# A helical minibinder against a DUF6950 domain-containing protein

The starting design is an 80-residue minibinder that lies against its target, a DUF6950 domain-containing protein from Alphaproteobacteria, using two helices.

Target sequence: MAGLLIEPIPVERTLSATLQRWAGEPFRLRHANCAFSVLDYVEAVGGCRAEPDPRAQFNPAAVVRAKGTLEAACRDVMRGLAWSIVDDEARGDVGLVELPDGLTACICVASQVGDSLPTWVARAPRGFVQHPAKAALAWRSPCRRH

Starting design: MEEYKFPDEENLRELLKVEAKDAEELGLTEEEIKTILLMVARISNFPELLNLDPEDKKVVEKAIVKLVDEVLEEVKEENQ

Predicted structure:
């Protein structure tokens, strides 16, 4: 029974489904933006919802009026979901990556290999964008502790 | 680069209109709406912005500003 815990079947299946959804479904700032799209993935991997739900009180004005609060919000949410901070980013991890508009929530799709940086994807209106980078902060699902 | 052509211009225009109208309904100011539309348009063009040299990035940024201004004018005209 214990030897049948399939690492990382929930993560890999969820990641594949997430990327297919990002490629096919419309981006919307209010409910399908970069951060909430990654949160959807995080919740699917863990099978539970963030409490309190950051979507419930979201106003798009926060993008303009509350700059610089994303990291603190992510730390609170990920702590509540028991995701662990990591510095050895791997496929399925979540991170905050510096992109042209600032820190952006992303999912790692490839670990560093040799001198190559880890590869991240972020939700975008045209599907998703891929970018090699070292994350400012990264988290790993408790479902992959083994 | 002399001029930037958006890969999905009509879809981007439609998204920007939807986001502008949603922001208006939420009571954001015209300046706040423009800031949001610039952000959405930049995210839509991240592959280009991440991979181009600085001079070509400037051309893309100018095209984004122009597109956003056109969309804002269209929304303003539709409200009359």
């Amino acid at each position: 029974m214990a030897g049948l815990l399939i690492e990382p079947i929930p993560v890999e299946r969820t990641l594949s489904a997430t990327l297919q959804r990002w490629a096919g479904e419309p981006f919307r700032l209010r409910h399908a933006n970069c951060a909430f799209s990654v949160l959807d993935y995080v919740e699917a991997v863990g099978g539970c919802r963030a409490e309190p739900d950051p979507r419930a009180q979201f106003n798009p004005a926060a993008v303009v009026r509350a700059k610089g609060t994303l990291e603190a919000a992510c730390r609170d949410v990920m702590r509540g979901l028991a995701w662990s901070i990591v510095d050895d980013e791997a496929r399925g991890d979540v991170g905050l990556v510096e992109l042209p508009d600032g820190l952006t929530a992303c999912i790692c799709v490839a670990s560093q290999v040799g001198d190559s940086l880890p590869t991240w994807v972020a939700r975008a209106p045209r599907g998703f964008v891929q970018h090699p980078a070292k994350a400012a902060l990264a988290w790993r699902s408790p479902c992959r502790r083994h | 680069m002399e001029e930037y052509k958006f890969p999905d211009e009509e879809n981007l225009r439609e998204l920007l209109k939807v986001e502008a109208k949603d922001a208006e309904e939420l009571g954001l100011t015209e300046e706040e709406i423009k800031t949001i539309l610039l952000m959405v348009a930049r995210i839509s063009n991240f592959p280009e912005l991440l991979n181009l040299d600085p001079e070509d990035k400037k051309v893309v940024e100018k095209a984004i500003v122009k597109l956003v201004d056109e969309v804002l004018e269209e929304v303003k005209e539709e409200n009359q």

Binder helix 1 meets the target loop from F27 to R30. Helix 2 runs from the target's V64 and R65, past P125 and R126, to P100 and H131. All structures and binding effects described here are computed, not measured. Each candidate is built on the working design, the best so far, and compared with it. Mutations always refer to the binder.

## V40Y

V40Y is predicted to weaken binding. The valine in helix 2 only grazes target P125, whereas tyrosine lies against target F27, L29 and P125. Binder L15 loses its own contact with P125, so the ring may be displacing a neighbour more than filling a gap.

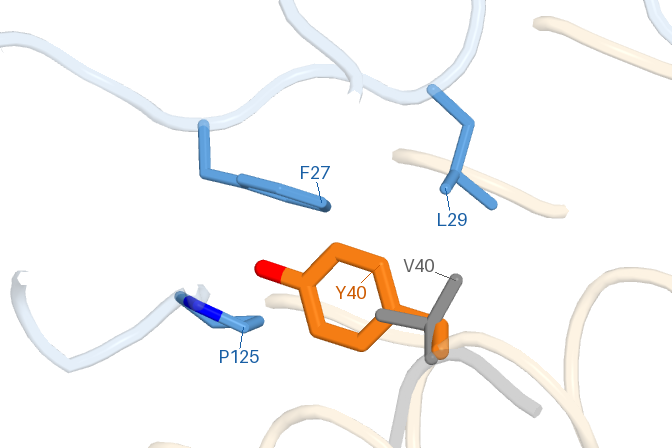
V40Y beside target F27, L29 and P125, with the old side chain gray, the new one orange and target residues blue. Here and below, any dashes link polar atoms that lie close in one sampled model; the text follows the consensus of the predictions, so the two can differ.

## E19Y

E19Y is predicted to be severely damaging. This helix 1 glutamate rests against target R28 and L29, forms a salt bridge with R28 and hydrogen-bonds to the L29 backbone. The tyrosine variant cannot be placed reliably, plausibly because a bulky neutral ring cannot replace the carboxylate.

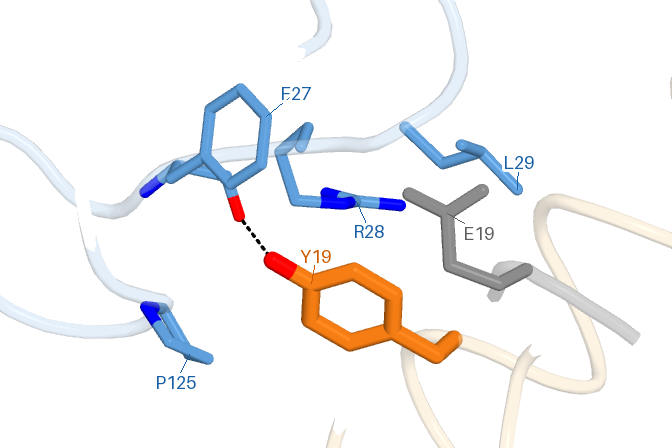
E19Y with target F27, R28, L29 and P125.

## R42M

Weaker binding is predicted for R42M. The helix 2 arginine just brushes target D101, while methionine settles against target P100. That nonpolar contact may not compensate for removing a polar, positive group near the aspartate.

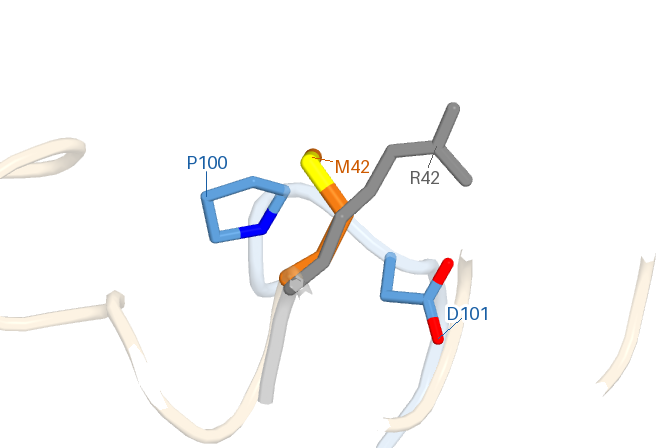
R42M with target P100 and D101.

## D22E + E32L + I43N

Together, D22E + E32L + I43N are predicted to weaken binding greatly, and no dependable pose emerges. The mutations lengthen the acid paired with target R28 and R30, remove the charge paired with target R65, and put an amide against target C34, A124 and P125. Their effects cannot be separated.

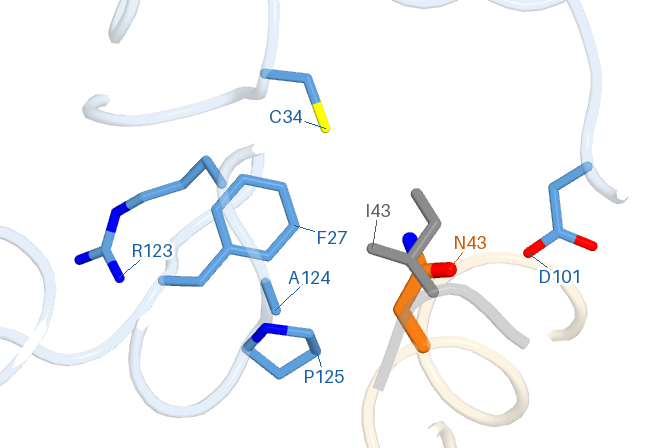
I43N with target F27, C34, D101, R123, A124 and P125.

## I43L

I43L is predicted to be advantageous and enters the working design. Both side chains touch target A124 and P125 from helix 2, but leucine reaches target F27 where isoleucine met C34. Branching farther from the backbone probably fits this largely nonpolar patch better, and leucine also suits a helix.

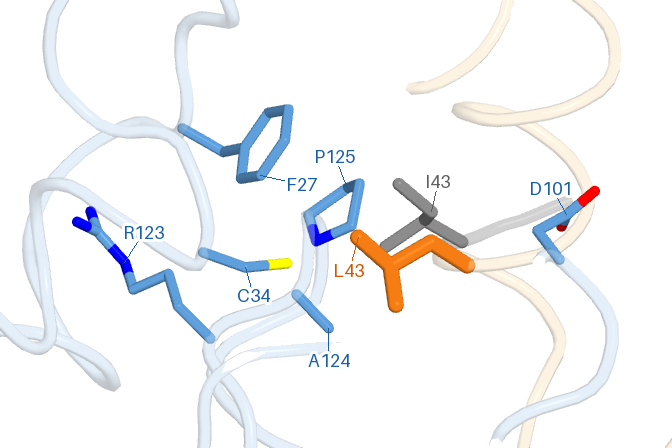
I43L with target F27, C34, D101, R123, A124 and P125.

## D8N

D8N is predicted to be tolerated, with no real gain, and is not kept. Neither aspartate nor asparagine at this loop position makes lasting contact with the target, which likely explains why the charge matters little.

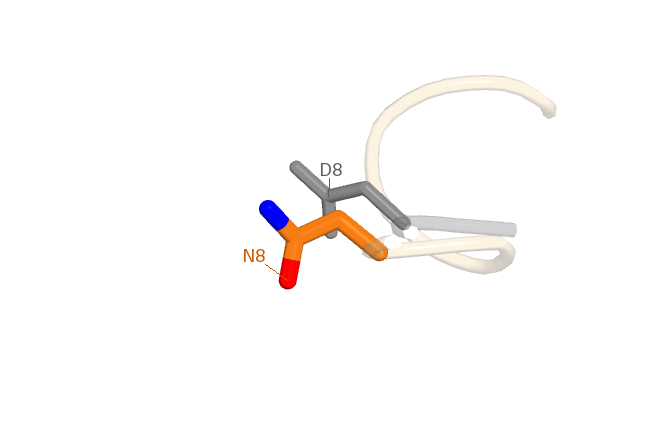
D8N, with no target residue near enough to show.

## L28W

The prediction for L28W is weaker binding. Leucine, in the loop between helices 1 and 2, touches target A61, and tryptophan spreads over target P60, A61 and V64. Binder V40 gains target L29, but binder E32 comes away from V64. The indole may crowd the start of helix 2.

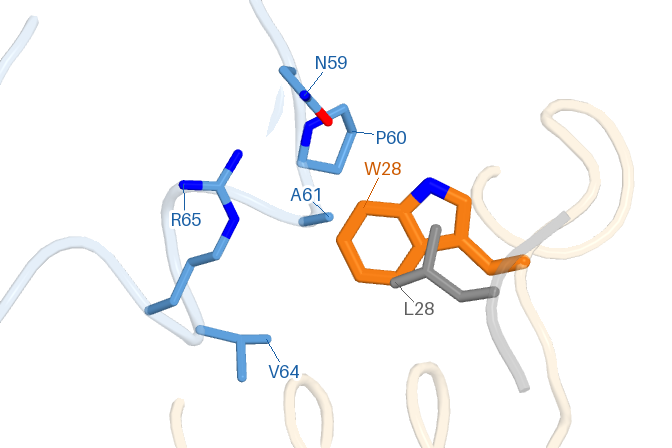
L28W with target N59, P60, A61, V64 and R65.

## E32Q + F46V + E48L

E32Q + F46V + E48L is predicted to be highly damaging, leaving the binder's placement uncertain. The acids that paired with target R65 and R126 are both gone, and a small valine replaces the ring that covered target L99, P100 and V129. Any of these helix 2 changes could contribute.

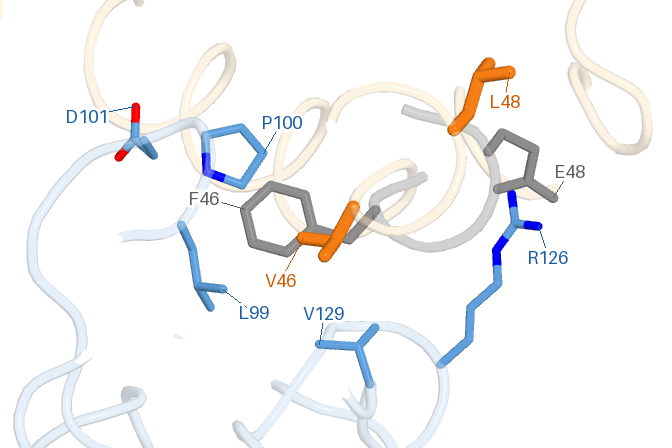
F46V and E48L with target L99, P100, D101, R126 and V129.

## E48I

On its own, E48I is predicted to weaken binding sharply. The glutamate's salt bridge to target R126 disappears, and isoleucine finds no steady partner. Although binder L28 picks up target P60, binder P7 loses R126, L43 loses target A124, and D22 loses its bridge to target R30. The acid seems to help position the whole binder.

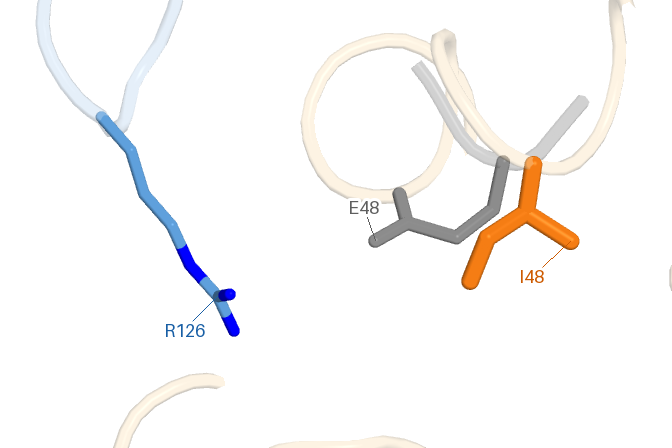
E48I with target R126.

## D22Y

A large loss of binding is predicted for D22Y. The helix 1 aspartate pairs with both R28 and R30 of the target, and with tyrosine there is no trustworthy pose. These neighbouring arginines appear to need a negative partner.

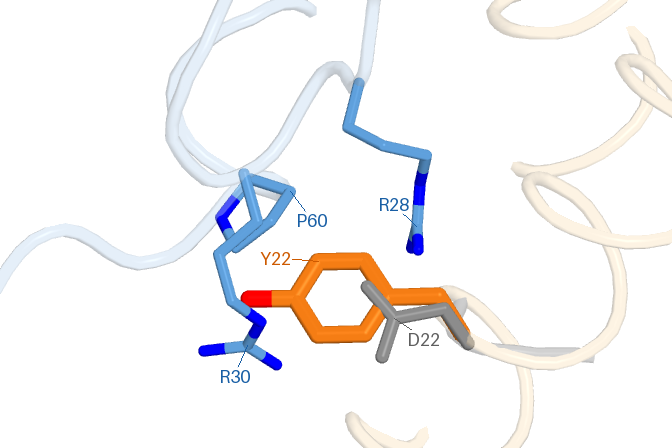
D22Y laid onto the working design's pose, with target R28, R30 and P60.

## E48R

E48R is predicted to be very damaging. It puts a positive charge where glutamate paired with target R126, and the model cannot settle on a binding mode. As with isoleucine, losing the salt bridge is the likely cause, perhaps compounded here by repulsion.

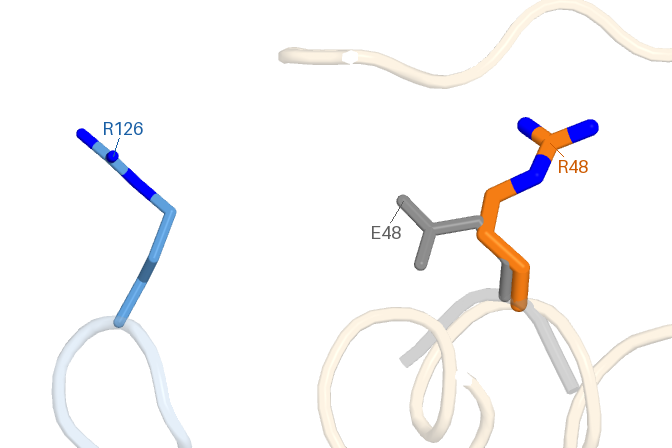
E48R with target R126.

## D22P + F46Y + L50Y

Binding is predicted to weaken markedly with D22P + F46Y + L50Y. Proline gives up the bridges to target R28 and R30 and may distort helix 1, where binder E19 also loses its bridge to R28. Binder Y46 trades target L99 for a hydrogen bond to target H131, while Y50 keeps leucine's contacts with target P100 and H131. Losing D22 could suffice, given D22Y, but the tyrosines are not tested alone.

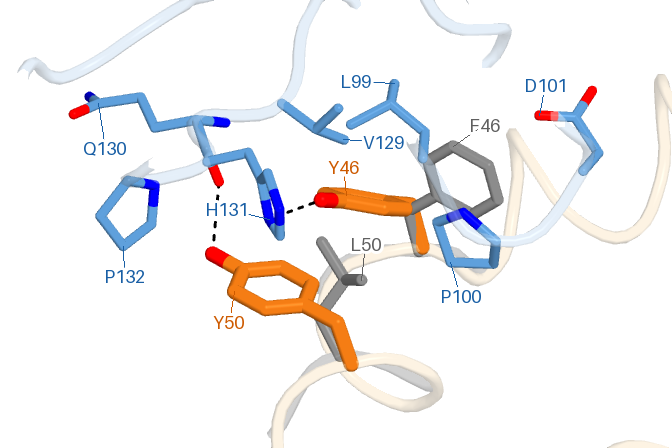
F46Y and L50Y with target L99, P100, D101, V129, Q130, H131 and P132.

## E19Y

Tried now in the I43L background, E19Y is again predicted to weaken binding severely. The glutamate's links to target R28 and the L29 backbone are removed, and no reliable pose results. The change in helix 2 evidently does not make up for them.

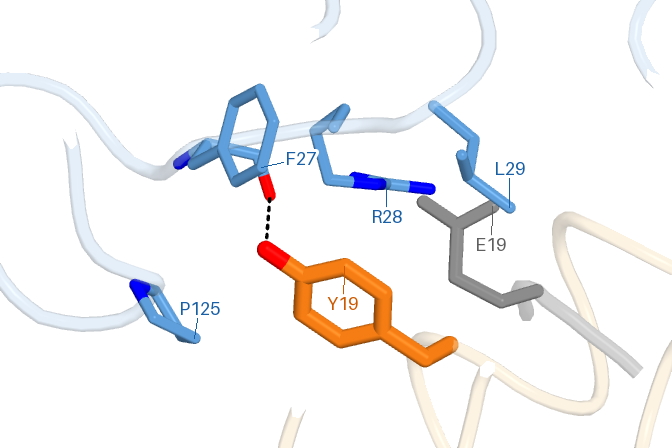
E19Y with target F27, R28, L29 and P125.

## F46L

F46L is predicted to strengthen binding and is carried forward. Leucine meets the same target residues as phenylalanine: L99, P100 and V129. Elsewhere, binder L28 and I36 gain target P60. Binder L43 gains target D101, while M39 loses that contact and R42 loses a salt bridge to it. The smaller side chain may let helix 2 seat differently, though the contacts give no clear explanation.

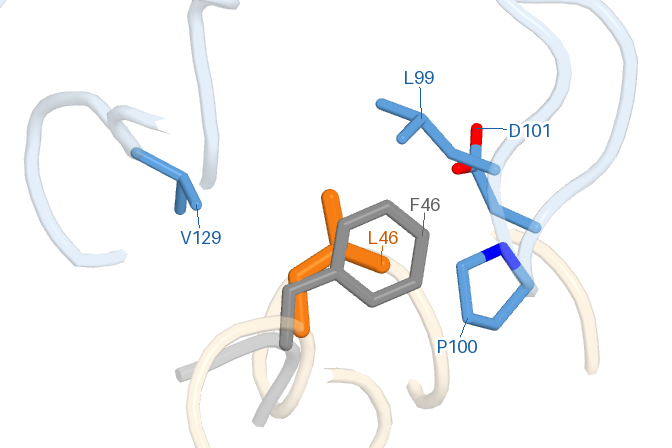
F46L with target L99, P100, D101 and V129.

## L26M

Predicted binding is essentially unchanged by L26M, so leucine stays. Both residues lean on target P60 from helix 1, suggesting that either nonpolar chain serves here.

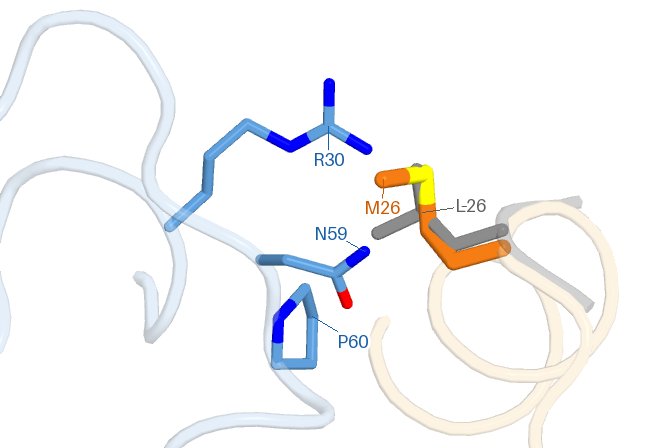
L26M with target R30, N59 and P60.

## I36L + R42N + S44G

I36L + R42N + S44G is predicted to be advantageous, and all three helix 2 mutations join the working design. Binder L36 keeps target V64 and exchanges P60 for L29 and V63. N42 stays against target D101 and adds a hydrogen bond to it. G44 gives up serine's contact with target P125 but retains the backbone hydrogen bond to target R126, which needs no side chain.

Binder E32, M39 and V40 also gain contact with target R65, D101 and L29 respectively, while binder L28, L43 and L46 lose P60, D101 and L99. Better nonpolar packing and the new hydrogen bond may both help, but no mutation can be credited individually.

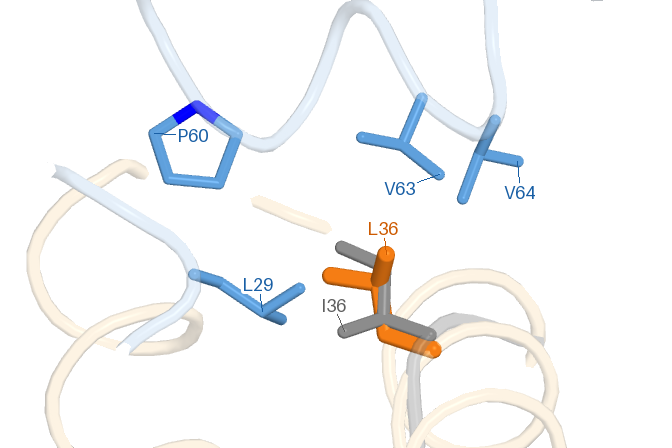
I36L with target L29, P60, V63 and V64.

## L50S

L50S is predicted to be strongly damaging. The helix 2 leucine covers target L99, P100 and H131, whereas serine offers only a hydrogen bond to H131. Binder L43 and L46 gain target A124 and L99, yet these contacts apparently cannot replace the lost hydrophobic bulk.

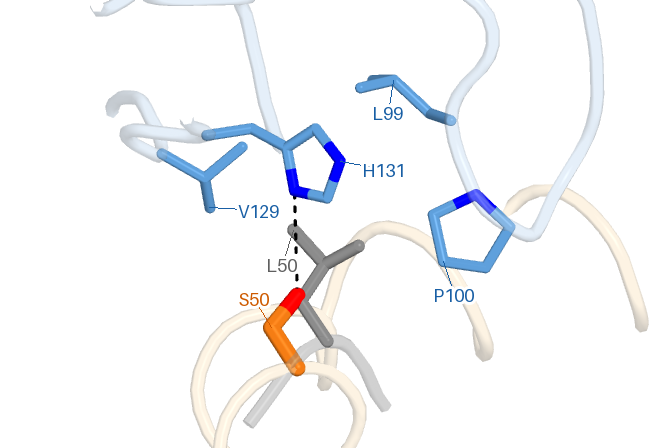
L50S with target L99, P100, V129 and H131.

## E32D

E32D is predicted to be tolerated but brings no clear benefit, and glutamate is retained. The shorter acid no longer lies along target R65, though it keeps the salt bridge to it and the contact with target V64. Binder L28 regains target P60. Preserving the charge probably matters more here than preserving length.

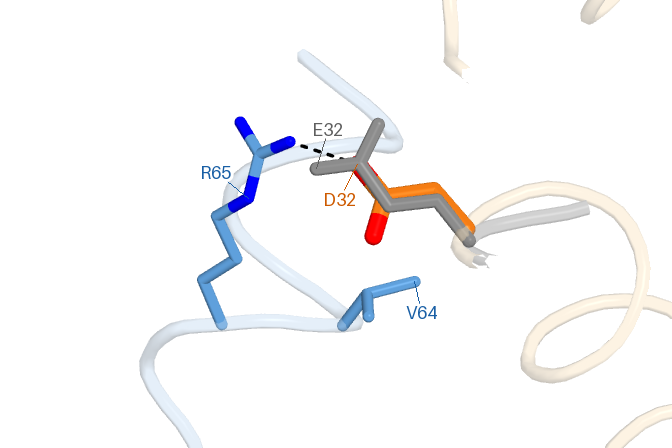
E32D with target V64 and R65.

## The final design

The best design overall carries I36L + R42N + I43L + S44G + F46L. It is predicted to bind far more strongly than the starting design, and its interface is modelled with confidence.

Final design: MEEYKFPDEENLRELLKVEAKDAEELGLTEEEIKTLLLMVANLGNLPELLNLDPEDKKVVEKAIVKLVDEVLEEVKEENQ

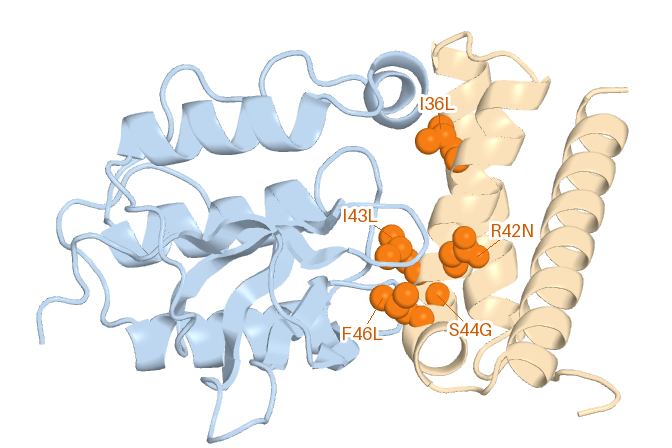
The final complex, with the target pale blue, the binder pale orange and side chains that differ from the start as orange spheres.

## What this target wants from a binder

The predictions favor acids facing the target's arginines: binder E19 at R28 and the L29 backbone, D22 at R28 and R30, and E48 at R126. Every candidate that alters one of these is predicted to lose heavily. At binder position 32, either glutamate or aspartate serves target R65.

Along helix 2, they favor medium-sized aliphatic side chains. Leucine suits position 43, against target F27, C34 and P125, and positions 46 and 50, over target L99, P100, V129 and H131. Binder L36 against target L29, V63 and V64, N42 at target D101 and G44 beside target R126 are supported only as a set. Binder position 26 accepts leucine or methionine, and position 8 aspartate or asparagine.

The predictions argue against large aromatics at binder positions 28 and 40, methionine at 42, and a small polar residue at 50. Touching more of this target does not by itself improve predicted binding, and the favored designs refine their nonpolar fit while keeping the acid–arginine pairs intact.